Biochemist: The target is the phosphatase NudJ from Gammaproteobacteria: MAFSPHVTVAALIKRDDRYLLVEEGDPDASVFNQPAGHIEAGETPVQACIREVLEETGWQARPSHLIGIYLLELPDQNKTYYRFGFRAEALEQVSDQLDPDIIACHWLTLAEIQQLNQQQRLRSDLVMQLIEDDLSGQHFPLSLIREQPRK

The starting minibinder is: RSPEQRARYLAWLFRRLAQIVLDYLKANPGRSSPEDIKAFLIERFKGRSEHKLQFRLEAVEAAEGKPGPITQAQYEALLDAMKALVEAKEKAQQ

Predicted complex (target, then binder):
């Protein structure tokens, strides 16, 4: 049995004092998350980040730096996730056609996000952790991610 | 997490996919064949992750016999599109 981890990206997009979050899931039990998703074959983590932001929010984005890489193990589900957390700049909203699992996009203040956290309305603990790590000044250059030439 | 929660989420996801079909048909009254619908969906969702495509396929499969607001033919076009997207993604990873 081969180990097959899930490798994902998340985009922390901040403009002024607001963060771009997506509301996803069942309307009766929706949760809020950074734009996020799996890296696909042939993509770099930066490319996946740009694609996921566009797909889930309709925004073009420019990742500026890596905030961190997060390991999440869900042993009950036999799943392991590695998540690249990027700080990114929202450039232009070029589409209002969102992915079907996205209810809406929101520009939320930290206080609003903290309130959602208290209500257990955030997708996971990683939503607040990425914000907190960014606020602490944890930033790494994108060149930390070294790419080998493709064959 | 529970089988009931998963079933409820899949049903919701299917309704969102069905609404995308309905929105397409409203915007494109001259391109309403099953082949037109399938082509639209493939273009709309190409490049999506295999994980997302598999989950959408599962939602459509769970709706068999209960196509909701779309016709059976429209449902089959949606199903065929999701199968094609998953198949193409699986071949690209081999």
């Amino acid at each position: 049995m081969a180990f097959s981890p899930h490798v994902t990206v998340a985009a922390l997009i901040k403009r002024d004092d607001r963060y771009l979050l997506v509301e996803e899931g069942d309307p009766d039990a929706s949760v809020f998350n950074q734009p996020a998703g799996h890296i696909e074959a042939g993509e770099t983590p930066v490319q996946a980040c740009i694609r996921e932001v566009l797909e889930e929010t309709g925004w073009q984005a420019r990742p500026s730096h890596l905030i961190g890489i997060y390991l999440l193990e869900l042993p009950d589900q036999n799943k392991t996730y590695y998540r690249f957390g990027f700080r990114a700049e929202a450039l232009e909203q070029v589409s209002d056609q969102l992915d079907p699992d996205i209810i809406a996009c929101h520009w939320l203040t930290l206080a609003e996000i903290q309130q959602l956290n208290q209500q257990q309305r955030l997708r996971s603990d990683l939503v607040m952790q990425l914000i907190e790590d960014d606020l602490s000044g944890q930033h790494f250059p994108l060149s930390l991610i070294r790419e080998q030439p493709r064959k | 997490r529970s089988p009931e929660q998963r079933a409820r989420y899949l049903a919701w996801l299917f309704r969102r996919l069905a609404q995308i079909v309905l929105d397409y048909l409203k915007a494109n009254p001259g391109r309403s064949s099953p082949e037109d619908i399938k082509a639209f969906l493939i273009e709309r969702f190409k490049g999506r992750s295999e994980h997302k495509l598999q989950f959408r396929l599962e939602a459509v499969e769970a709706a068999e016999g209960k196509p909701g607001p779309i016709t059976q033919a429209q449902y089959e076009a949606l199903l065929d599109a999701m199968k094609a997207l998953v198949e193409a993604k699986e071949k690209a990873q081999q």

Structural biologist: All structures and binding changes here are computed predictions, not measurements.

Biochemist: The first trial is Trp12Lys + Gly47Asp + Arg48Lys. The binder's Trp12, in helix 1, rests against the target's Gly25, Asp26, Pro27, Asp101 and Ile103. In a binder loop, Gly47 grazes the target and Arg48 forms salt bridges with its Glu55 and Asp99. What happens?

Structural biologist: Predicted affinity falls, with no reliable binding arrangement. Losing the broad indole ring or adding an acid near target glutamates could be responsible. The start remains the working design.

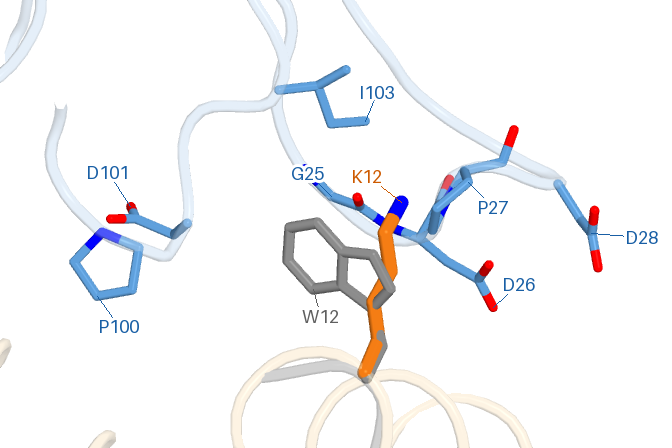
Trp12Lys overlaid on the earlier pose near the target's Pro27 and Asp101, with the old side chain gray, the new orange and target residues blue. Here and below, any dashes link polar atoms that lie close in one sampled model; the text goes by what most predictions agree on, which may be fewer bonds.

Biochemist: And Arg8Lys + Tyr9Ile + Arg44Lys? In helix 1, Arg8 has no lasting contact and Tyr9 lies against the target's Gly25. Arg44, in helix 2, hydrogen-bonds to the target's Leu98 backbone.

Structural biologist: Predicted affinity falls and the placement becomes uncertain. Isoleucine may cover glycine less well than a flat ring, or lysine may miss the backbone bond.

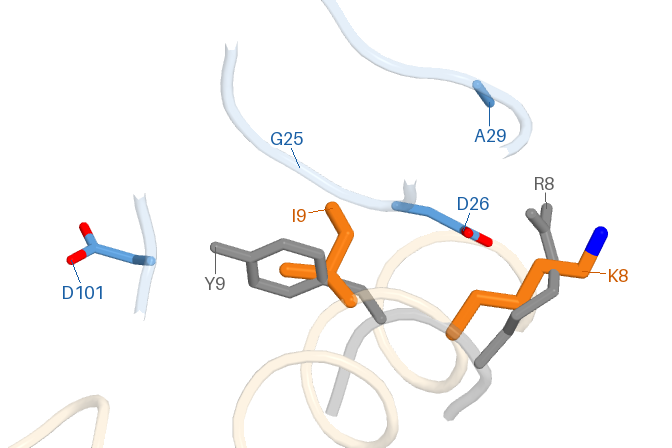
Tyr9Ile and Arg8Lys near the target's Gly25 and Asp26.

Biochemist: What about Lys46Ala + His51Tyr? Loop residue Lys46 makes no regular contact, while His51, in helix 3, touches His38 on a target strand.

Structural biologist: The pair makes predicted affinity fall. With no dependable pose, the cause is unclear.

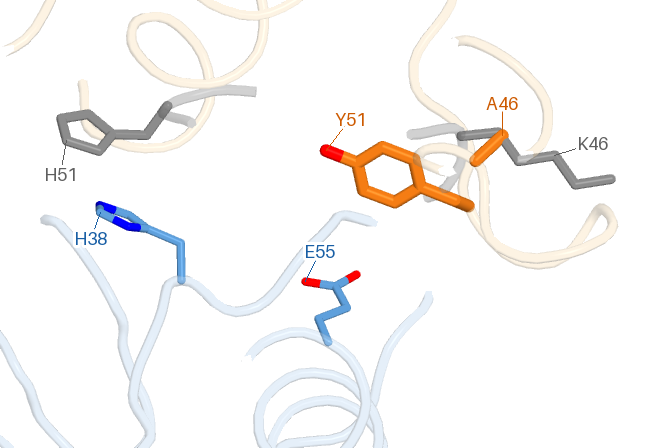
His51Tyr and Lys46Ala overlaid on the earlier pose, with the target's His38 and Glu55.

Biochemist: Next is Arg16Gly + Glu50Asp + Arg56Met. Arg16, in helix 1, hydrogen-bonds to the target's backbone at Pro100 and Ile102. In helix 3, Glu50 skims the target's Glu40, and Arg56 touches its Pro100 and pairs with its Asp99 and Asp101.

Structural biologist: Predicted affinity holds level, so the working design stays. Gly16 hardly reaches Pro100, but Met56 still packs there, and the binder's Tyr9 gains a hydrogen bond to Asp101. That may offset the lost arginine bonds.

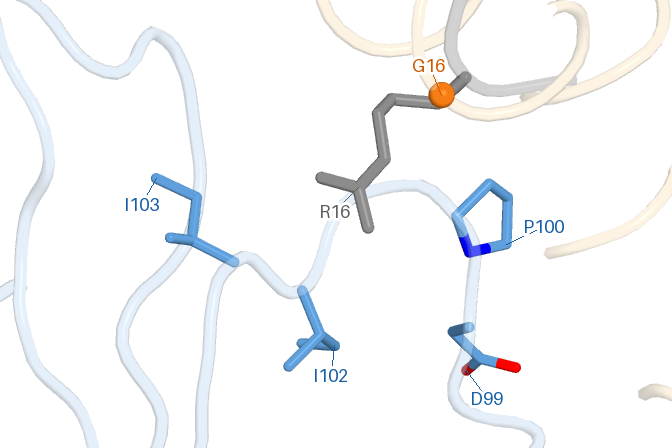
Arg16Gly beside the target's Pro100 and Ile102.

Biochemist: How does Leu13Glu + Lys52Arg fare? Leu13, in helix 1, contacts the target's Pro100 and Asp101. Lys52, in helix 3, forms salt bridges with the target's helical Glu52, Glu55 and Glu56 and its loop residue Asp99.

Structural biologist: There is a fall in predicted affinity, and no clear pose. Glutamate beside Asp101 plausibly brings repulsion, and arginine may fit the acidic cluster less well.

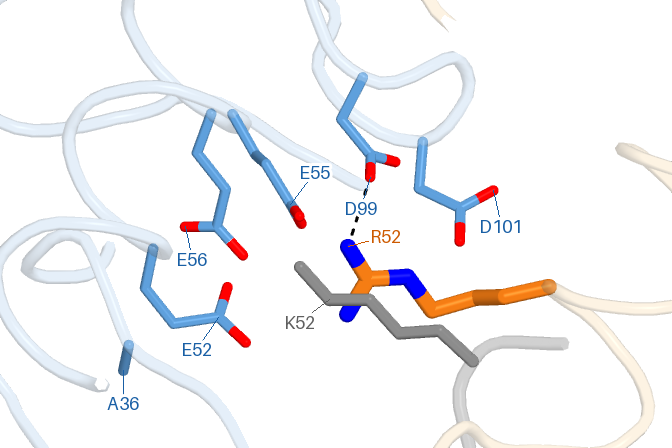
Lys52Arg with the target's Glu52, Glu55, Glu56 and Asp99.

Biochemist: And Leu13Tyr + Leu17Ile + Arg44Ile? Both helix 1 leucines meet the target's Pro100, and Arg44 bonds to its Leu98.

Structural biologist: Predicted affinity falls, leaving the pose unresolved. The proline may need closely fitted neighbours, and isoleucine's side chain cannot donate a hydrogen bond.

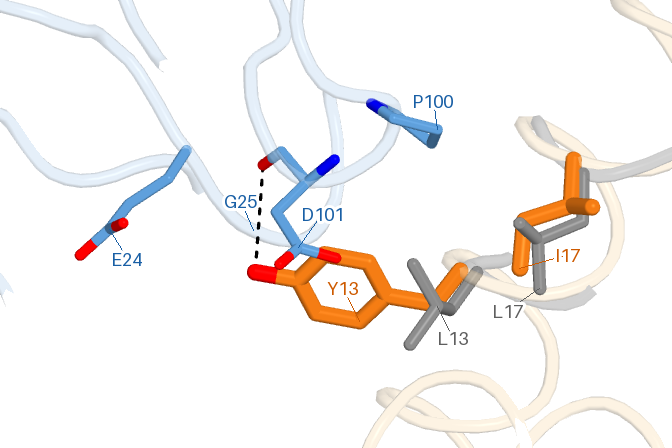
Leu13Tyr and Leu17Ile near the target's Pro100 and Asp101.

Biochemist: Then Arg44Leu + Glu50Asp + Lys89Ala? Besides Arg44's backbone bond and Glu50's glancing contact, this involves Lys89 in helix 4, which pairs with the target's Glu40.

Structural biologist: Here predicted affinity falls, without a trustworthy pose. Glu50Asp appeared in a neutral trial, so I suspect the two lost positive side chains.

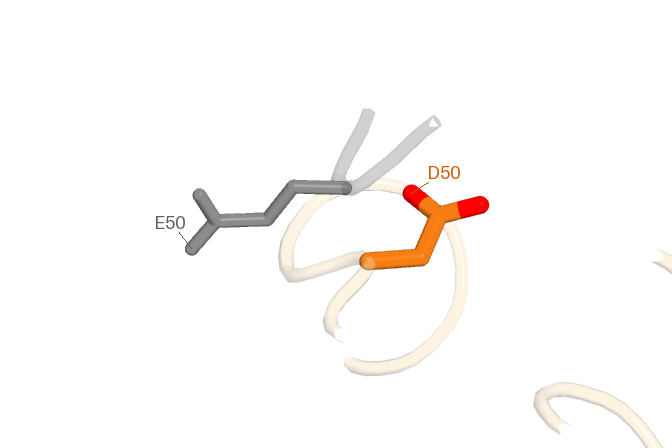
Glu50Asp overlaid on the earlier pose, with no target residue close enough to draw.

Biochemist: What of Tyr9Phe + Ile20Val + Arg48Met? Tyr9 and Ile20, in helix 1, touch the target's Gly25 and Pro100 respectively, and Arg48 bridges to its Glu55 and Asp99.

Structural biologist: The variant has no convincing placement, and predicted affinity falls. Methionine cannot form salt bridges, though the trimmed side chains at 9 and 20 may also matter.

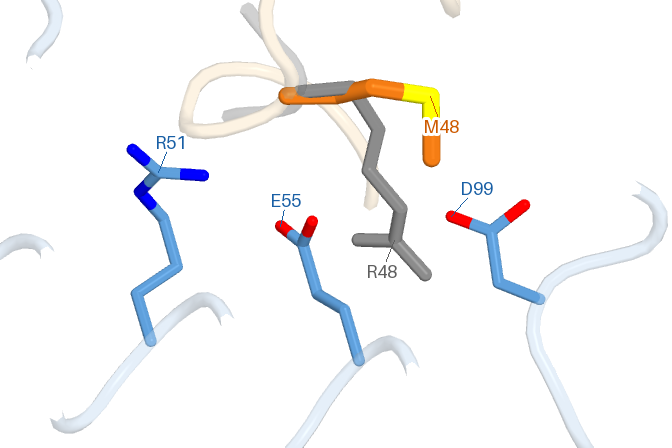
Arg48Met with the target's Arg51, Glu55 and Asp99.

Biochemist: And Tyr24Phe + Ala73Gln, in helices 1 and 4, where neither residue engages the target?

Structural biologist: Predicted affinity is essentially unchanged, probably because the replacements also stay clear of it. We still work from the start.

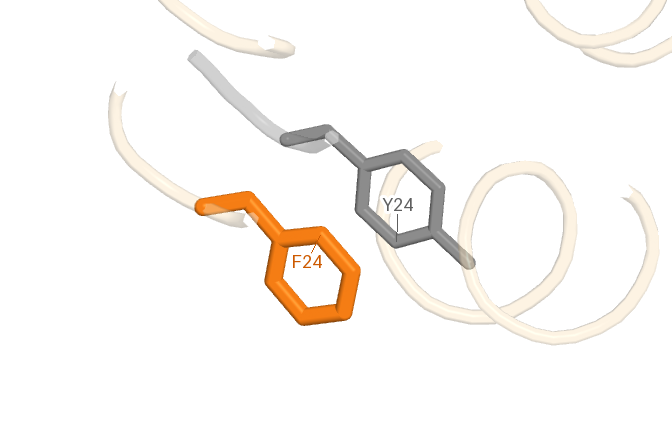
Tyr24Phe, with no target residue close enough to draw.

Biochemist: Next, His51Tyr + Arg56Trp. His51 touches the target's His38, and Arg56 meets its Asp99, Pro100 and Asp101.

Structural biologist: Predicted affinity rises sharply, and this becomes the working design. Tyr51 reaches the target's His6 as well as His38, while Trp56 lies across Asp99, Pro100 and Asp101. Broad ring packing seems to outweigh the lost salt bridges. His51Tyr was also in a losing pair, so it is no gain in every setting.

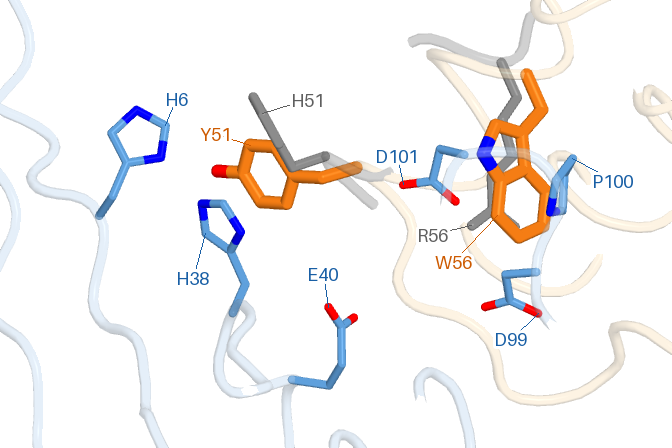
Arg56Trp and His51Tyr with the target's His6, His38 and Pro100.

Biochemist: On that design, what about Thr71Ser + Glu90Lys + Gln93Arg? Loop residue Thr71 and helix 4's Glu90 lack stable contacts; nearby Gln93 hydrogen-bonds to the target's Glu40.

Structural biologist: Predicted affinity hardly moves, and the mutations are dropped. None of the new residues holds a contact, so that bond looks dispensable.

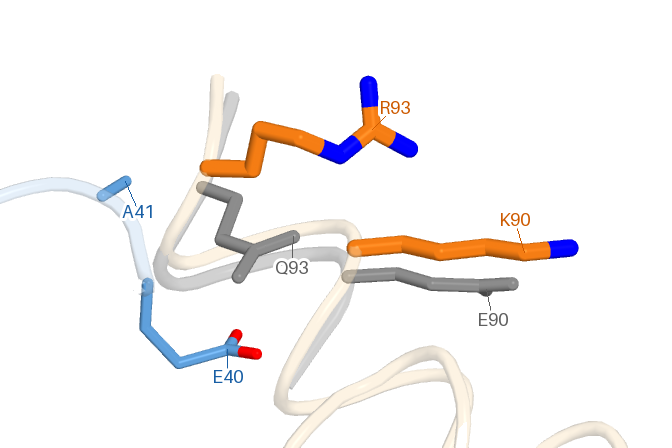
Gln93Arg and Glu90Lys near the target's Glu40 and Ala41.

Biochemist: And Arg31Lys + Lys46Ala, at loop positions without persistent target contacts?

Structural biologist: They leave predicted affinity about the same and are not kept. Neither makes a new contact, so Lys46Ala's part in the earlier fall remains unexplained.

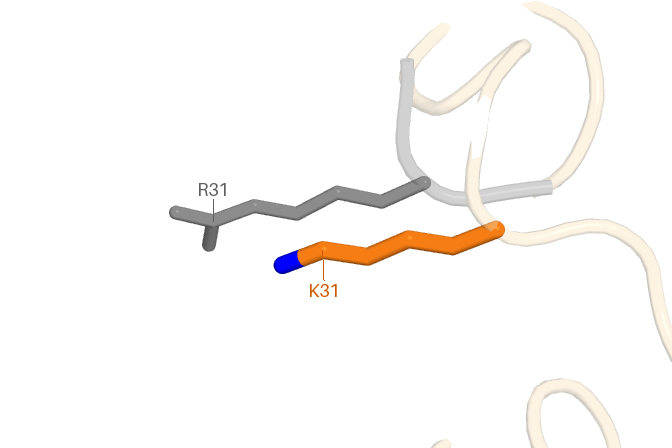
Arg31Lys, with no target residue close enough to draw.

Biochemist: How about Phe45Tyr + Glu50Ala + Lys52Leu? Phe45, in helix 2, presses on the target's Pro100, Glu50 is marginal, and Lys52 sits in the acidic cluster.

Structural biologist: Predicted affinity falls. Leu52 and Tyr45 only brush the target's loop around Asp99, and Ala50 stays marginal, although Trp56 gains a hydrogen bond to Asp101. Lost salt bridges and looser proline packing are the likely costs.

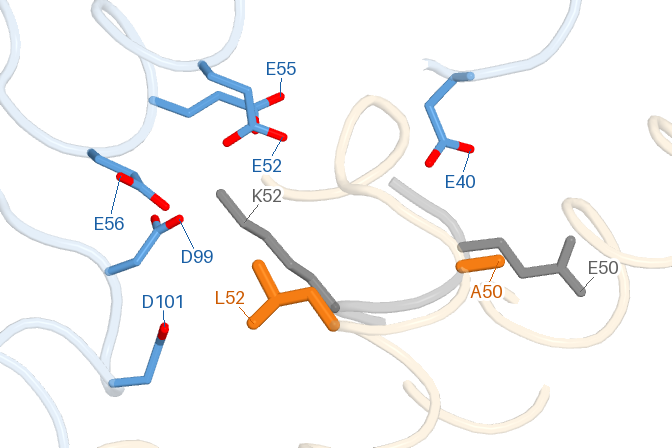
Lys52Leu and Glu50Ala with the target's Glu40, Glu52, Glu55 and Glu56.

Biochemist: And Gln5Glu + Thr71Ser? Neither the helix 1 glutamine nor the loop threonine holds on to the target.

Structural biologist: Predicted affinity stays much as it is, and so does the working design. Both positions remain outside the interface.

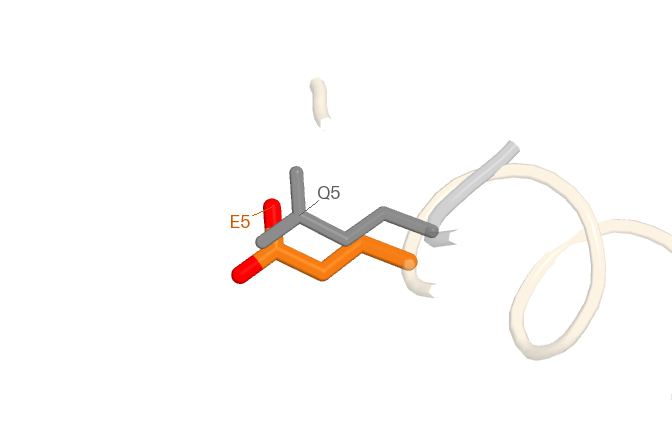
Gln5Glu, with no target residue close enough to draw.

Biochemist: What does Leu17Met + Tyr51Arg do? Leu17 touches the target's Pro100, and Tyr51 its His6 and His38.

Structural biologist: It makes little difference to predicted affinity and is set aside. Met17 still meets Pro100, though the binder's Arg16 stops packing there, and Arg51 keeps only His38. This hints that Trp56 matters more than Tyr51, without isolating it.

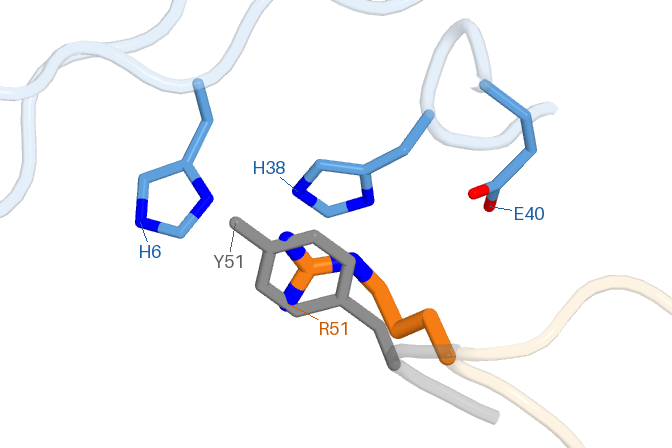
Tyr51Arg with the target's His6, His38 and Glu40.

Biochemist: Then Arg44Glu + Arg48Gln + Lys52His? Arg44 contacts the target's Gln97 and Leu98, Arg48 lies against its Glu55 and pairs with its Asp99, and Lys52 binds the acidic cluster.

Structural biologist: Predicted affinity falls steeply, and no credible pose remains. Stripping positive charge and adding an acid probably ruins the match to this negative surface.

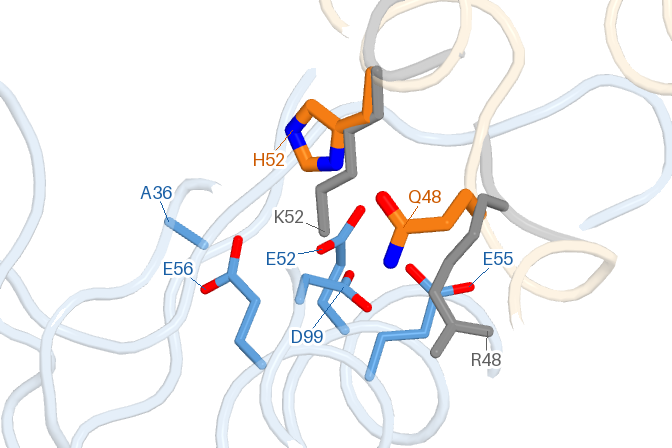
Lys52His and Arg48Gln overlaid on the earlier pose, with the target's Glu52, Glu55, Glu56 and Asp99.

Biochemist: And Phe55Glu + Glu64Lys + Glu90Lys? These binder residues, in helix 3, a loop and helix 4, have no sustained target contact.

Structural biologist: Predicted affinity rises, giving a new working design. The replacements make no lasting contacts either, so the interface doesn't explain it. A more positive net charge might suit the acidic site, but Glu90Lys was also in a neutral trial.

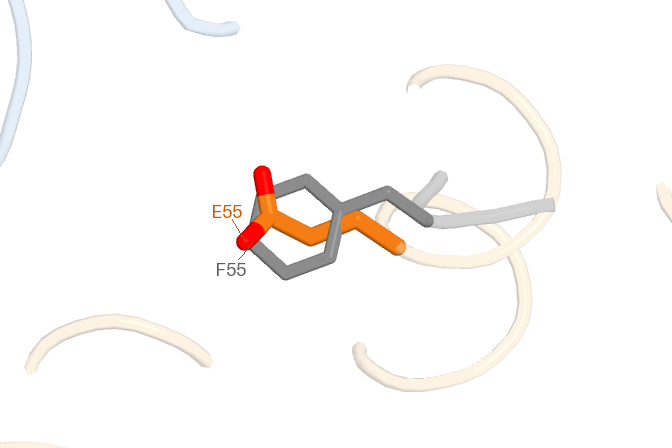
Phe55Glu, with no target residue close enough to draw.

Biochemist: Which design is best overall?

Structural biologist: This one, carrying His51Tyr + Phe55Glu + Arg56Trp + Glu64Lys + Glu90Lys. Its interface is confidently modelled and its predicted affinity is far above the start's: RSPEQRARYLAWLFRRLAQIVLDYLKANPGRSSPEDIKAFLIERFKGRSEYKLQEWLEAVEAAKGKPGPITQAQYEALLDAMKALVEAKKKAQQ

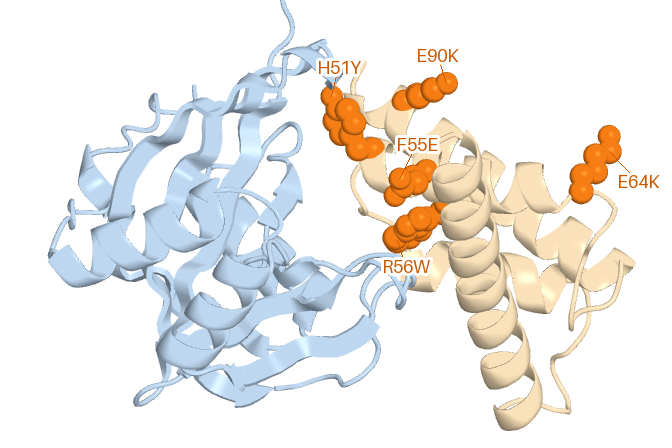
The final complex, target pale blue and binder pale orange, with side chains that differ from the start as orange spheres.

Biochemist: So what does NudJ want from a binder?

Structural biologist: The predictions favor a nonpolar cradle for the target's Pro100, built from Leu13, Leu17, Ile20, Phe45 and Trp56, with methionine apparently tolerated at 17. Binder rings cover the flanks: Tyr9 and Trp12 on the target's Gly25 loop, and Tyr51 on its histidines, where arginine also seems acceptable.

They also favor positive side chains: Arg48 and Lys52 at the acidic cluster, Lys89 at the target's Glu40, and Arg44 at its Leu98 backbone. Arg16's backbone bonds appear more negotiable.

Avoid acids facing the negative patch, and be wary of replacing Arg44, Arg48 or Lys52. Every variant that does so has lower predicted affinity, even with a like-charged substitute, although each carries other mutations too.